User: I have an antibody Fv designed against a carrier domain-containing protein from Pseudomonas. How does the starting design sit on it?

Target: MPVTREDIVDVIRKAKAIEAPDRLRPELSITEQGVDSLGLFSIVLAVQDAYGITNNDAEVDQLQTLDDLVAYANTHSA

Starting design: VH: EVQLQQSGPELEKPGASVKISCKASGYTFTSGEINWVKQSNGKSLEWIGNIYPSSGRTSYNQKFKGRATLTVDKSSSTAYMQLKSLTSEDSAVYYCARIRLMYLALIYWGQGTTLTVSS VL: DIQMTQSPASLSASVGETVTITCRASKNVEMLLAWYQQKQGKSPQLLVYNANKLLEGVPSRFSGSGSGTQFSLKINSLQPEDFGSYYCQHSLELPFTFGGGTKLEIK

A model of the two together, with the target as the first chain:
């Protein structure tokens, strides 16, 4: 089953990476929506943990939006 | 290659203001924040604040709030730090720097801008 | 703000020696600690992130260790290019804060 926006929001919520992750506009930069880099770091860690993704420094630097995280999870989950 | 190119040395009088620039290249300017760091006496390092280029949102170390102002010009991929009401304590080297997200550490640094404030 | 206490403030050593620099945080910073090297007249350069992970290209004679509130940077078999200043920095929360630095000089 493909990973959805709702799946990623659920991961972020369960990890308590930020408050109110369901309010994120999925096409806009997460850091444009009041989340600092510490929060985005926590979000990316939570997604990596949820889908068993090992660290990929170059690709991770390009993750800016919720939709980027959805694509990232779909690309890297078996 | 990521590069942060800062403006040249500044010499100012107490009470004046200064604006230091940091031109970014080699990456998408709006992809992450620019941090500013002060180095006093060639030794002490202090984080001043950061700015997110797309929104203009800033965070400041409380020690610098009200005296430092961070801005960006997205069209020229340039970040700026302004200091006002200068004193001799502001004499320092100022760096712009960028983190890598998963390191939460400053991997890319500008060359530094020396500010001298003297009467 | 989290206080970072770095020691020693200065250290003299000979090429080939092994040295250790320590850093104490006033609060548990988990593994979110970096080490920087700064050579005279240059910008700081990242050596270690996440307490113990070497940046690509940093010689293996450098190693970081510790977690929580106590951290160390060890430099084995010092080389001439290792002399300079070293700083720790936490990234648990804003503001980021740095240790006071350690100047490593030729004995």

Expert: Every structure and outcome here is computed, not measured. HC and LC mark the binder's heavy and light chains, each numbered sequentially.

In CDR-H3, HC L101, M102 and L104 cover a hydrophobic patch formed by target L38, L40, F41, V44, L45 and V60, while HC R100 makes a salt bridge with target D61. HC E33 and Y52 hydrogen-bond to target S37, and HC R57 to the backbone of target T31 and V35. From the side, LC L32 rests on target F41 and LC F96 on target L38. This design is the reference until a variant improves on it.

User: What does HC Y103D do?

Expert: It is computed to be strongly unfavorable. The tyrosine, in CDR-H3, has no stable contact with the target, yet with aspartate the complex cannot be placed reliably. The ring may support the loop, and a negative charge may be unwelcome near target D57.

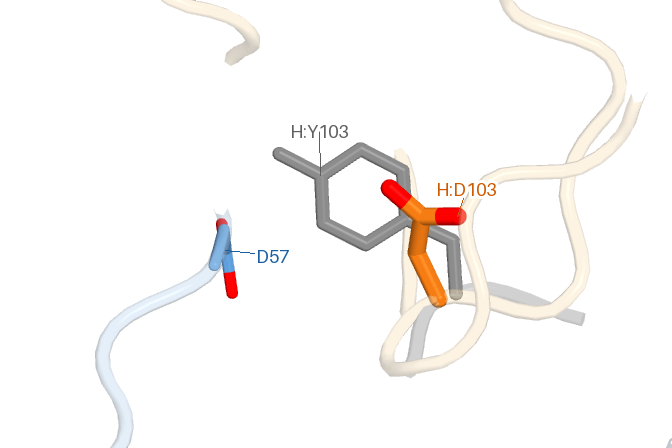
HC Y103D near target D57, with the old side chain in gray, the new one in orange and the target in blue. Only one of the repeated predictions is pictured each time, with dashes for its possible hydrogen bonds; the text goes by what most predictions agree on, which may be fewer bonds.

User: And HC I99L?

Expert: This substitution is computed to be about neutral, so the reference stays. Both isomers only graze target S37 from CDR-H3. A salt bridge appears between HC R98 and target D61, without a clear benefit.

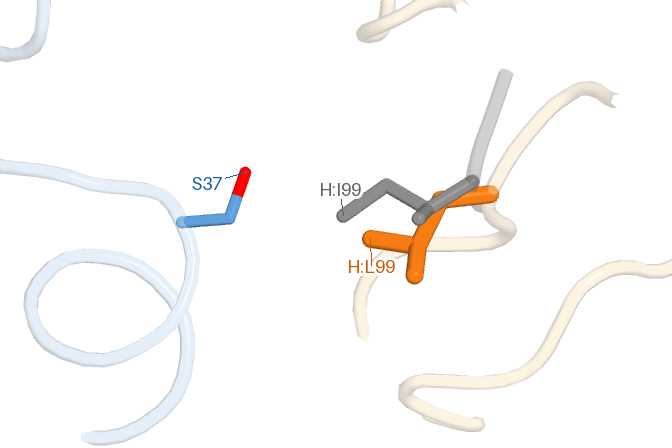
HC I99L beside target S37.

User: How does HC E33K fare?

Expert: The charge reversal is computed to be very unfavorable. The CDR-H1 glutamate accepts a hydrogen bond from target S37, and the lysine variant has no dependable binding pose. Lysine cannot act as an acceptor, which may be the reason.

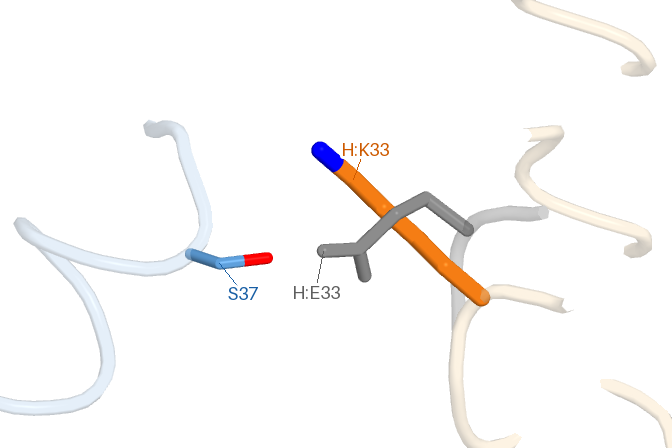
HC E33K with target S37.

User: What about HC I107G?

Expert: It is computed to be unfavorable. Neither residue holds a contact with the target, but HC L101 stops packing against target S37. Glycine at the base of CDR-H3 plausibly loosens the loop.

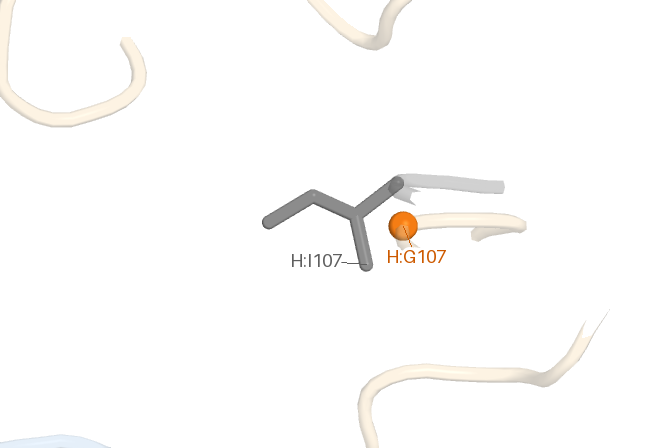
HC I107G, with no target residue near enough to draw.

User: What happens with HC M102S and LC E93D together?

Expert: The pair is computed to be favorable and becomes the reference. In CDR-H3, methionine lies against target F41, V44, L45 and V60. Serine instead sits against target D57 and V60, and hydrogen-bonds to target D61 through both backbone and side chain. HC L101 gains target V60, while LC L32 leaves target F41.

In CDR-L3, LC residue 93 just brushes target L38 either way. The new hydrogen bonds are a likely explanation, but neither substitution is tested alone.

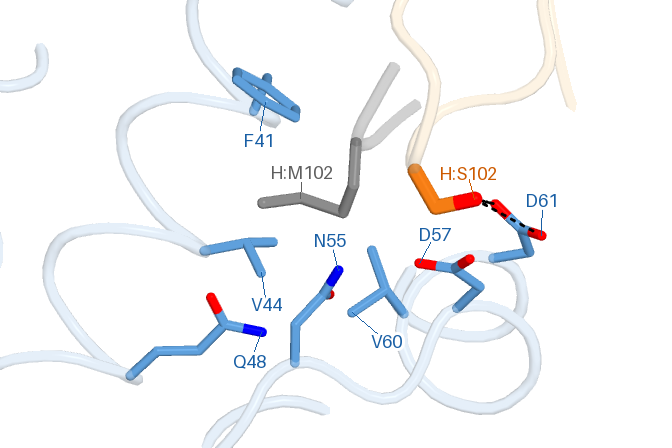
HC M102S among target F41, V44, D57, V60 and D61.

User: How about HC R57Y with LC F96V?

Expert: Together they are computed to be strongly unfavorable. The CDR-H2 arginine lies along target G34 and bonds to the backbone of target T31 and V35, while the CDR-L3 phenylalanine covers target L38. Neither replacement keeps a lasting contact, and a backbone hydrogen bond from HC L101 to target D61 also goes. Either substitution could be responsible.

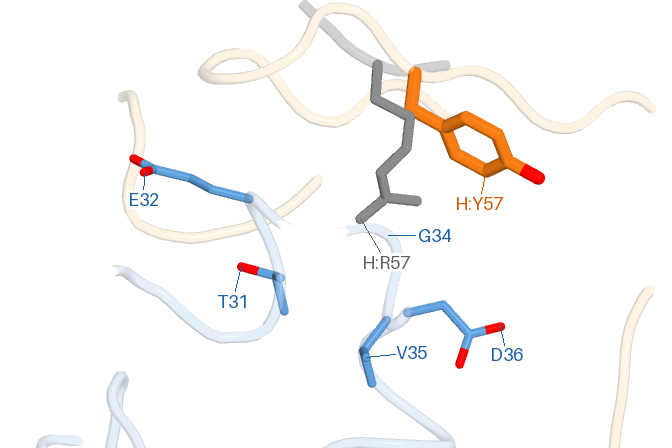
HC R57Y by target T31, G34 and V35.

User: And HC G56P with HC Y103F?

Expert: This variant is computed to be roughly neutral and is not kept. Proline in CDR-H2 gives up glycine's faint contact with target E32. Phenylalanine packs against target D57, which the tyrosine only skims in this reference, and LC L32 returns to target F41. The tyrosine hydroxyl seems dispensable, though the two effects could cancel.

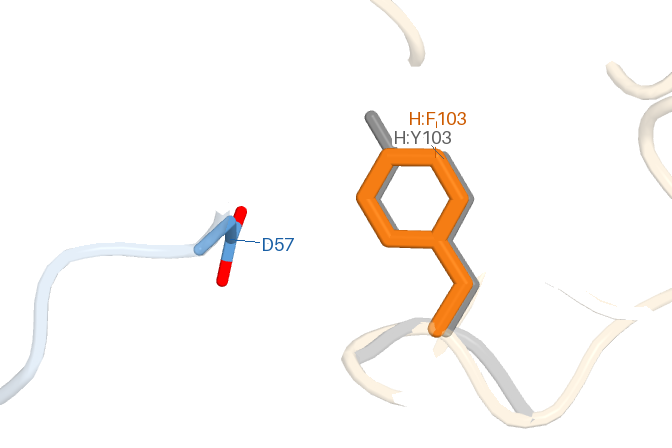
HC Y103F next to target D57.

User: What does HC R57K do?

Expert: Although the charge is preserved, it is computed to be highly unfavorable. Lysine loses both backbone hydrogen bonds and only grazes target G34. HC T30 and S31 find new bonds to target E32 and T31, respectively, but HC Y52 leaves target T31 and HC L101 loses its bond to target D61. Arginine's flat guanidinium, able to donate to several carbonyls at once, probably matters more than charge alone.

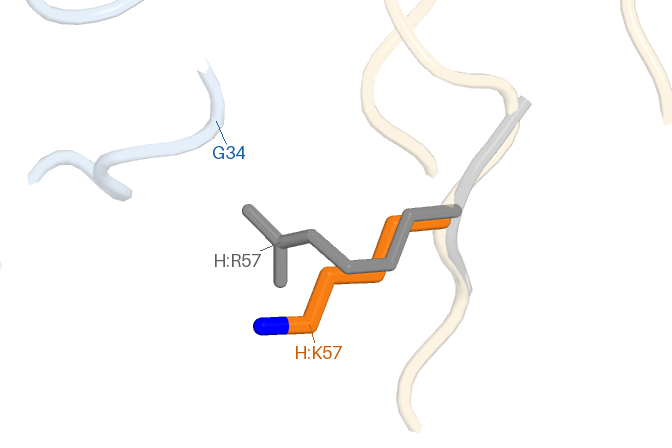
HC R57K near target G34, with the old binder laid onto the new pose.

User: What about HC R100A?

Expert: That substitution is computed to be very unfavorable. Arginine packs against target D61 and forms a salt bridge with it, whereas alanine hardly reaches it. LC L32 regains target F41, which apparently cannot make up for the lost charge pair.

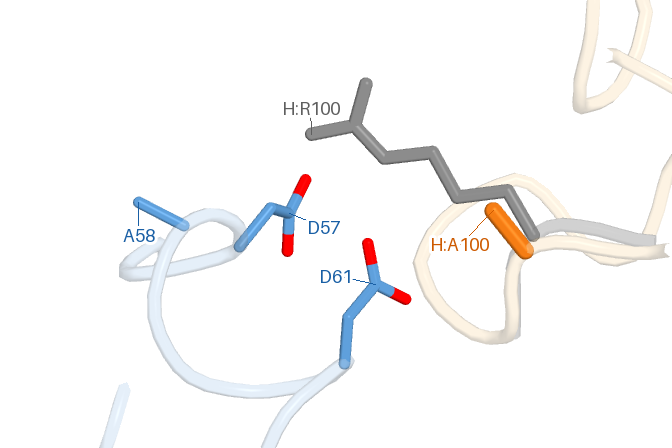
HC R100A facing target D57, A58 and D61.

User: How does HC Y103S come out?

Expert: Serine here is computed to be strongly unfavorable. The light contact with target D57 disappears, and HC Y52 comes away from target D36. Those losses seem small for such an effect. Since aspartate also fares badly and phenylalanine appears tolerated, an aromatic ring may help hold CDR-H3 in shape.

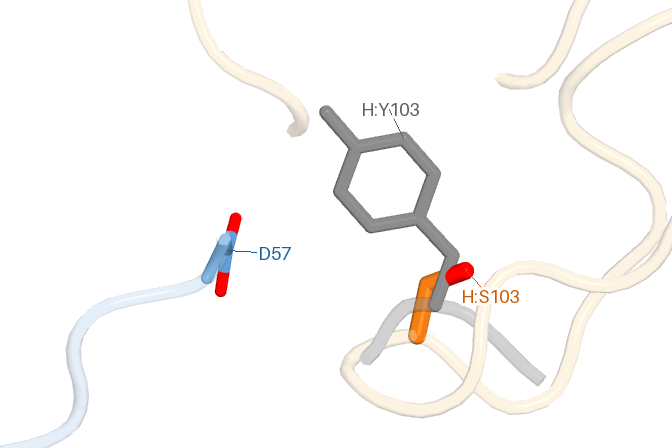
HC Y103S near target D57.

User: And LC L55A?

Expert: It is computed to be favorable, and it joins HC M102S and LC E93D in the reference. This CDR-L2 position makes no stable contact with the target as leucine or as alanine, so the contacts do not explain the gain.

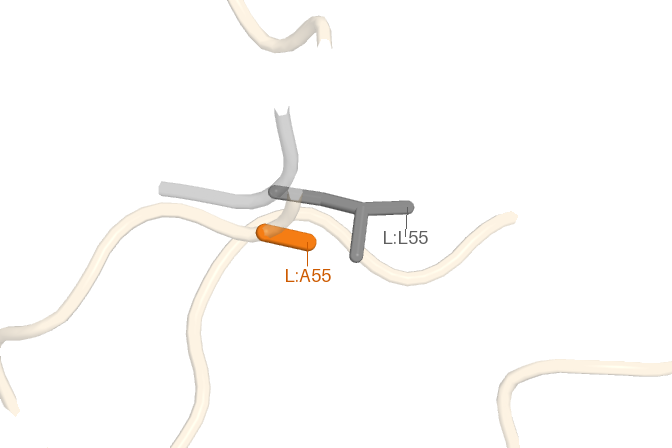
LC L55A, with no target residue close enough to show.

User: What happens with HC R57K plus HC S102L?

Expert: The combination is computed to be very unfavorable. Lysine again trades the backbone bonds for a glancing contact with target G34. Leucine packs against target F41, V44, N56 and V60 but forfeits serine's bonds to target D61.

Elsewhere, HC S31, S54 and L101 pick up target Q64, T31 and S37, respectively. HC L101 leaves target V60, LC F96 leaves target L38, and LC Y49 loses a hydrogen bond to target D57. Because HC R57K is already damaging alone, leucine's share is unclear.

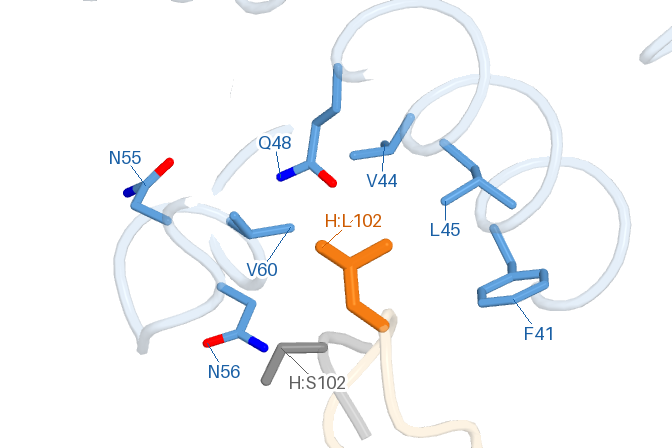
HC S102L among target F41, V44, N56 and V60.

User: How about HC R57N?

Expert: Asparagine is computed to be highly unfavorable. It only brushes target G34, and the bonds to the backbone of target T31 and V35 are gone. Its amide can donate hydrogen bonds, but is probably too short to reach these carbonyls.

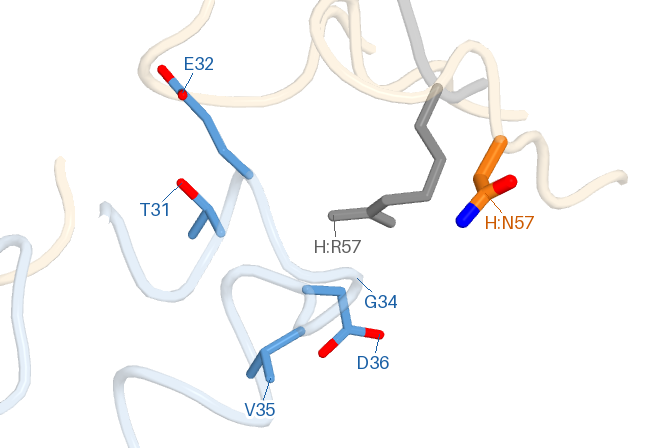
HC R57N opposite target T31, G34 and V35.

User: And HC R100N with HC L101V?

Expert: This variant is computed to be strongly unfavorable and yields no reliable pose. In the reference, the arginine pairs with target D61, while the leucine covers target L40, F41 and V60 and bonds to target D61 through its backbone. Asparagine lacks the charge and valine is shorter. The HC R100A result suggests that losing arginine could suffice, so valine cannot be judged separately.

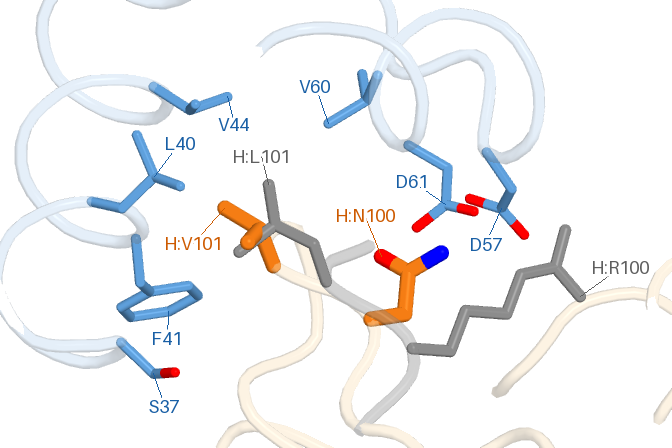
HC R100N and L101V with target L40, F41, V60 and D61.

User: What do HC R57D and LC Y49A do together?

Expert: They are computed to be very unfavorable. Aspartate loses all of the arginine's contacts, as expected of a carboxylate facing backbone carbonyls. Alanine removes the framework tyrosine's hydrogen bond to target D57, though LC K53 forms a salt bridge there instead. Other replacements of HC R57 are costly alone, so the tyrosine's contribution remains uncertain.

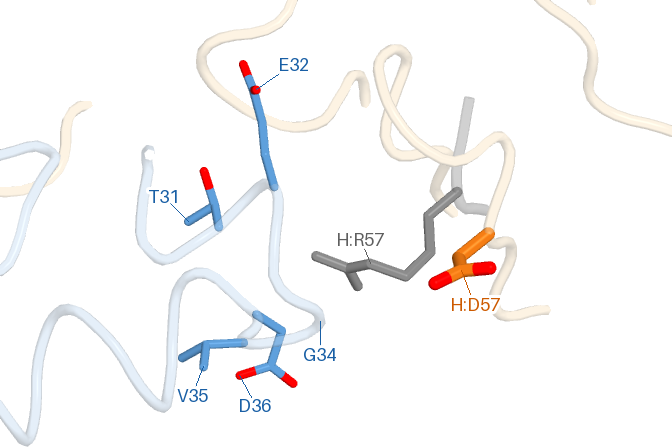
HC R57D near target T31, G34 and V35.

User: What about HC E33D?

Expert: Shortening this acid is computed to be strongly unfavorable. Aspartate merely grazes target S37, and HC Y52 gains a hydrogen bond to that serine. HC R57 shifts from the backbone of target T31 and V35 to that of G34, and HC L101 loses its bond to target D61. Taken with the lysine result, this suggests the site needs both an acceptor and glutamate's reach.

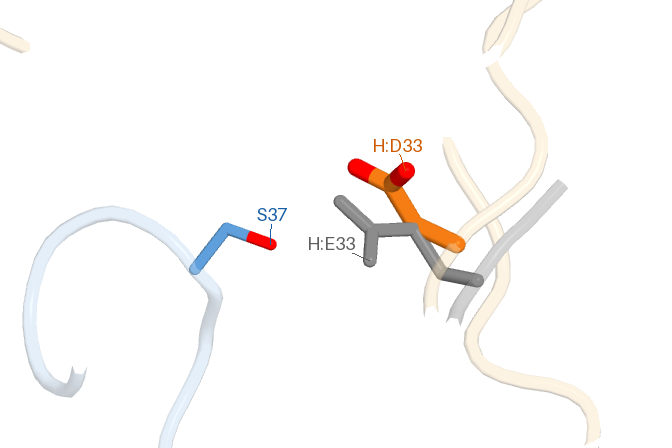
HC E33D beside target S37.

User: How does HC I99L fare on the current reference?

Expert: Here it is computed to be favorable, and it is carried forward. Isoleucine has no stable target contact in this reference, and leucine just touches target S37. HC L101 now packs against target S37 and HC Y103 against target D57, although HC L101 gives up its backbone bond to target D61. Leucine may let CDR-H3 settle differently. The same substitution is neutral in the starting design, so its value seems to depend on the rest of the binder.

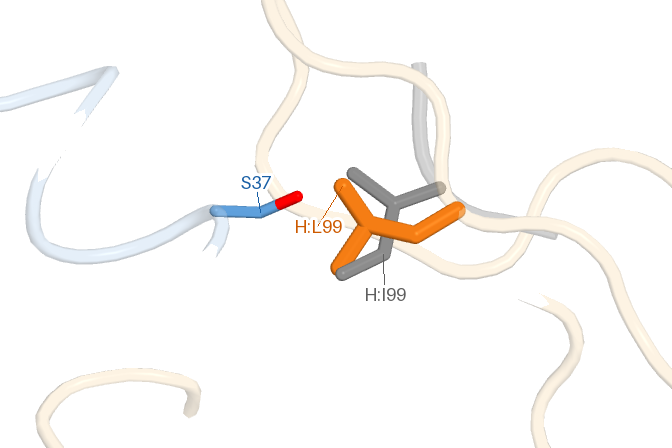
HC I99L next to target S37.

User: Which design is best overall?

Expert: The one carrying HC I99L, HC M102S, LC L55A and LC E93D. It is computed to be far more favorable than the start, with a confidently predicted interface.

Final design: VH: EVQLQQSGPELEKPGASVKISCKASGYTFTSGEINWVKQSNGKSLEWIGNIYPSSGRTSYNQKFKGRATLTVDKSSSTAYMQLKSLTSEDSAVYYCARLRLSYLALIYWGQGTTLTVSS VL: DIQMTQSPASLSASVGETVTITCRASKNVEMLLAWYQQKQGKSPQLLVYNANKLAEGVPSRFSGSGSGTQFSLKINSLQPEDFGSYYCQHSLDLPFTFGGGTKLEIK

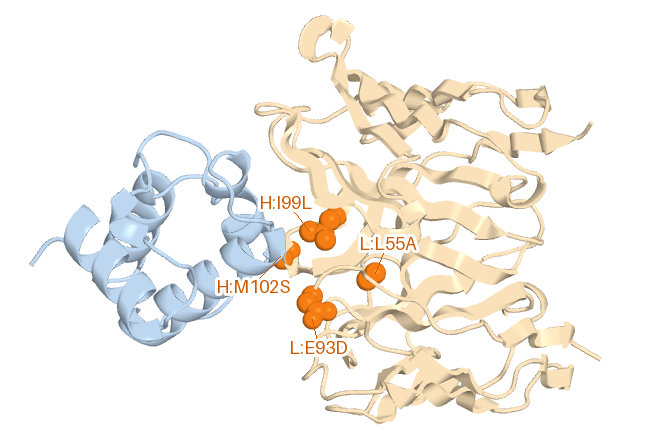
The whole final complex, with the target in pale blue, the binder in pale orange and side chains that differ from the start as orange spheres.

User: So what does this target want from a binder?

Expert: The predictions favor precise polar contacts around a hydrophobic center. They call for arginine at HC 57 to reach the backbone of target T31 and V35, glutamate at HC 33 for target S37, and arginine at HC 100 for target D61. Serine at HC 102 adds hydrogen bonds to that same aspartate, though its benefit is seen only alongside LC E93D.

In the final model, HC L101 and L104 and LC L94 and F96 cover the patch of target L38, L40, F41 and V60. HC Y52, S54 and S55 hold the region of target T31, E32 and S37, and LC Y49 bonds to target D57. None of these binder residues is tested alone. With little or no direct contact, the predictions also favor an aromatic ring at HC 103, leucine at HC 99 in this background, and alanine at LC 55.

They argue against small polar residues at HC 103, glycine at HC 107, and replacing the key charged side chains. Even lysine for HC R57 or aspartate for HC E33 carries a large predicted cost, which suggests that length and hydrogen-bond geometry must be kept along with charge.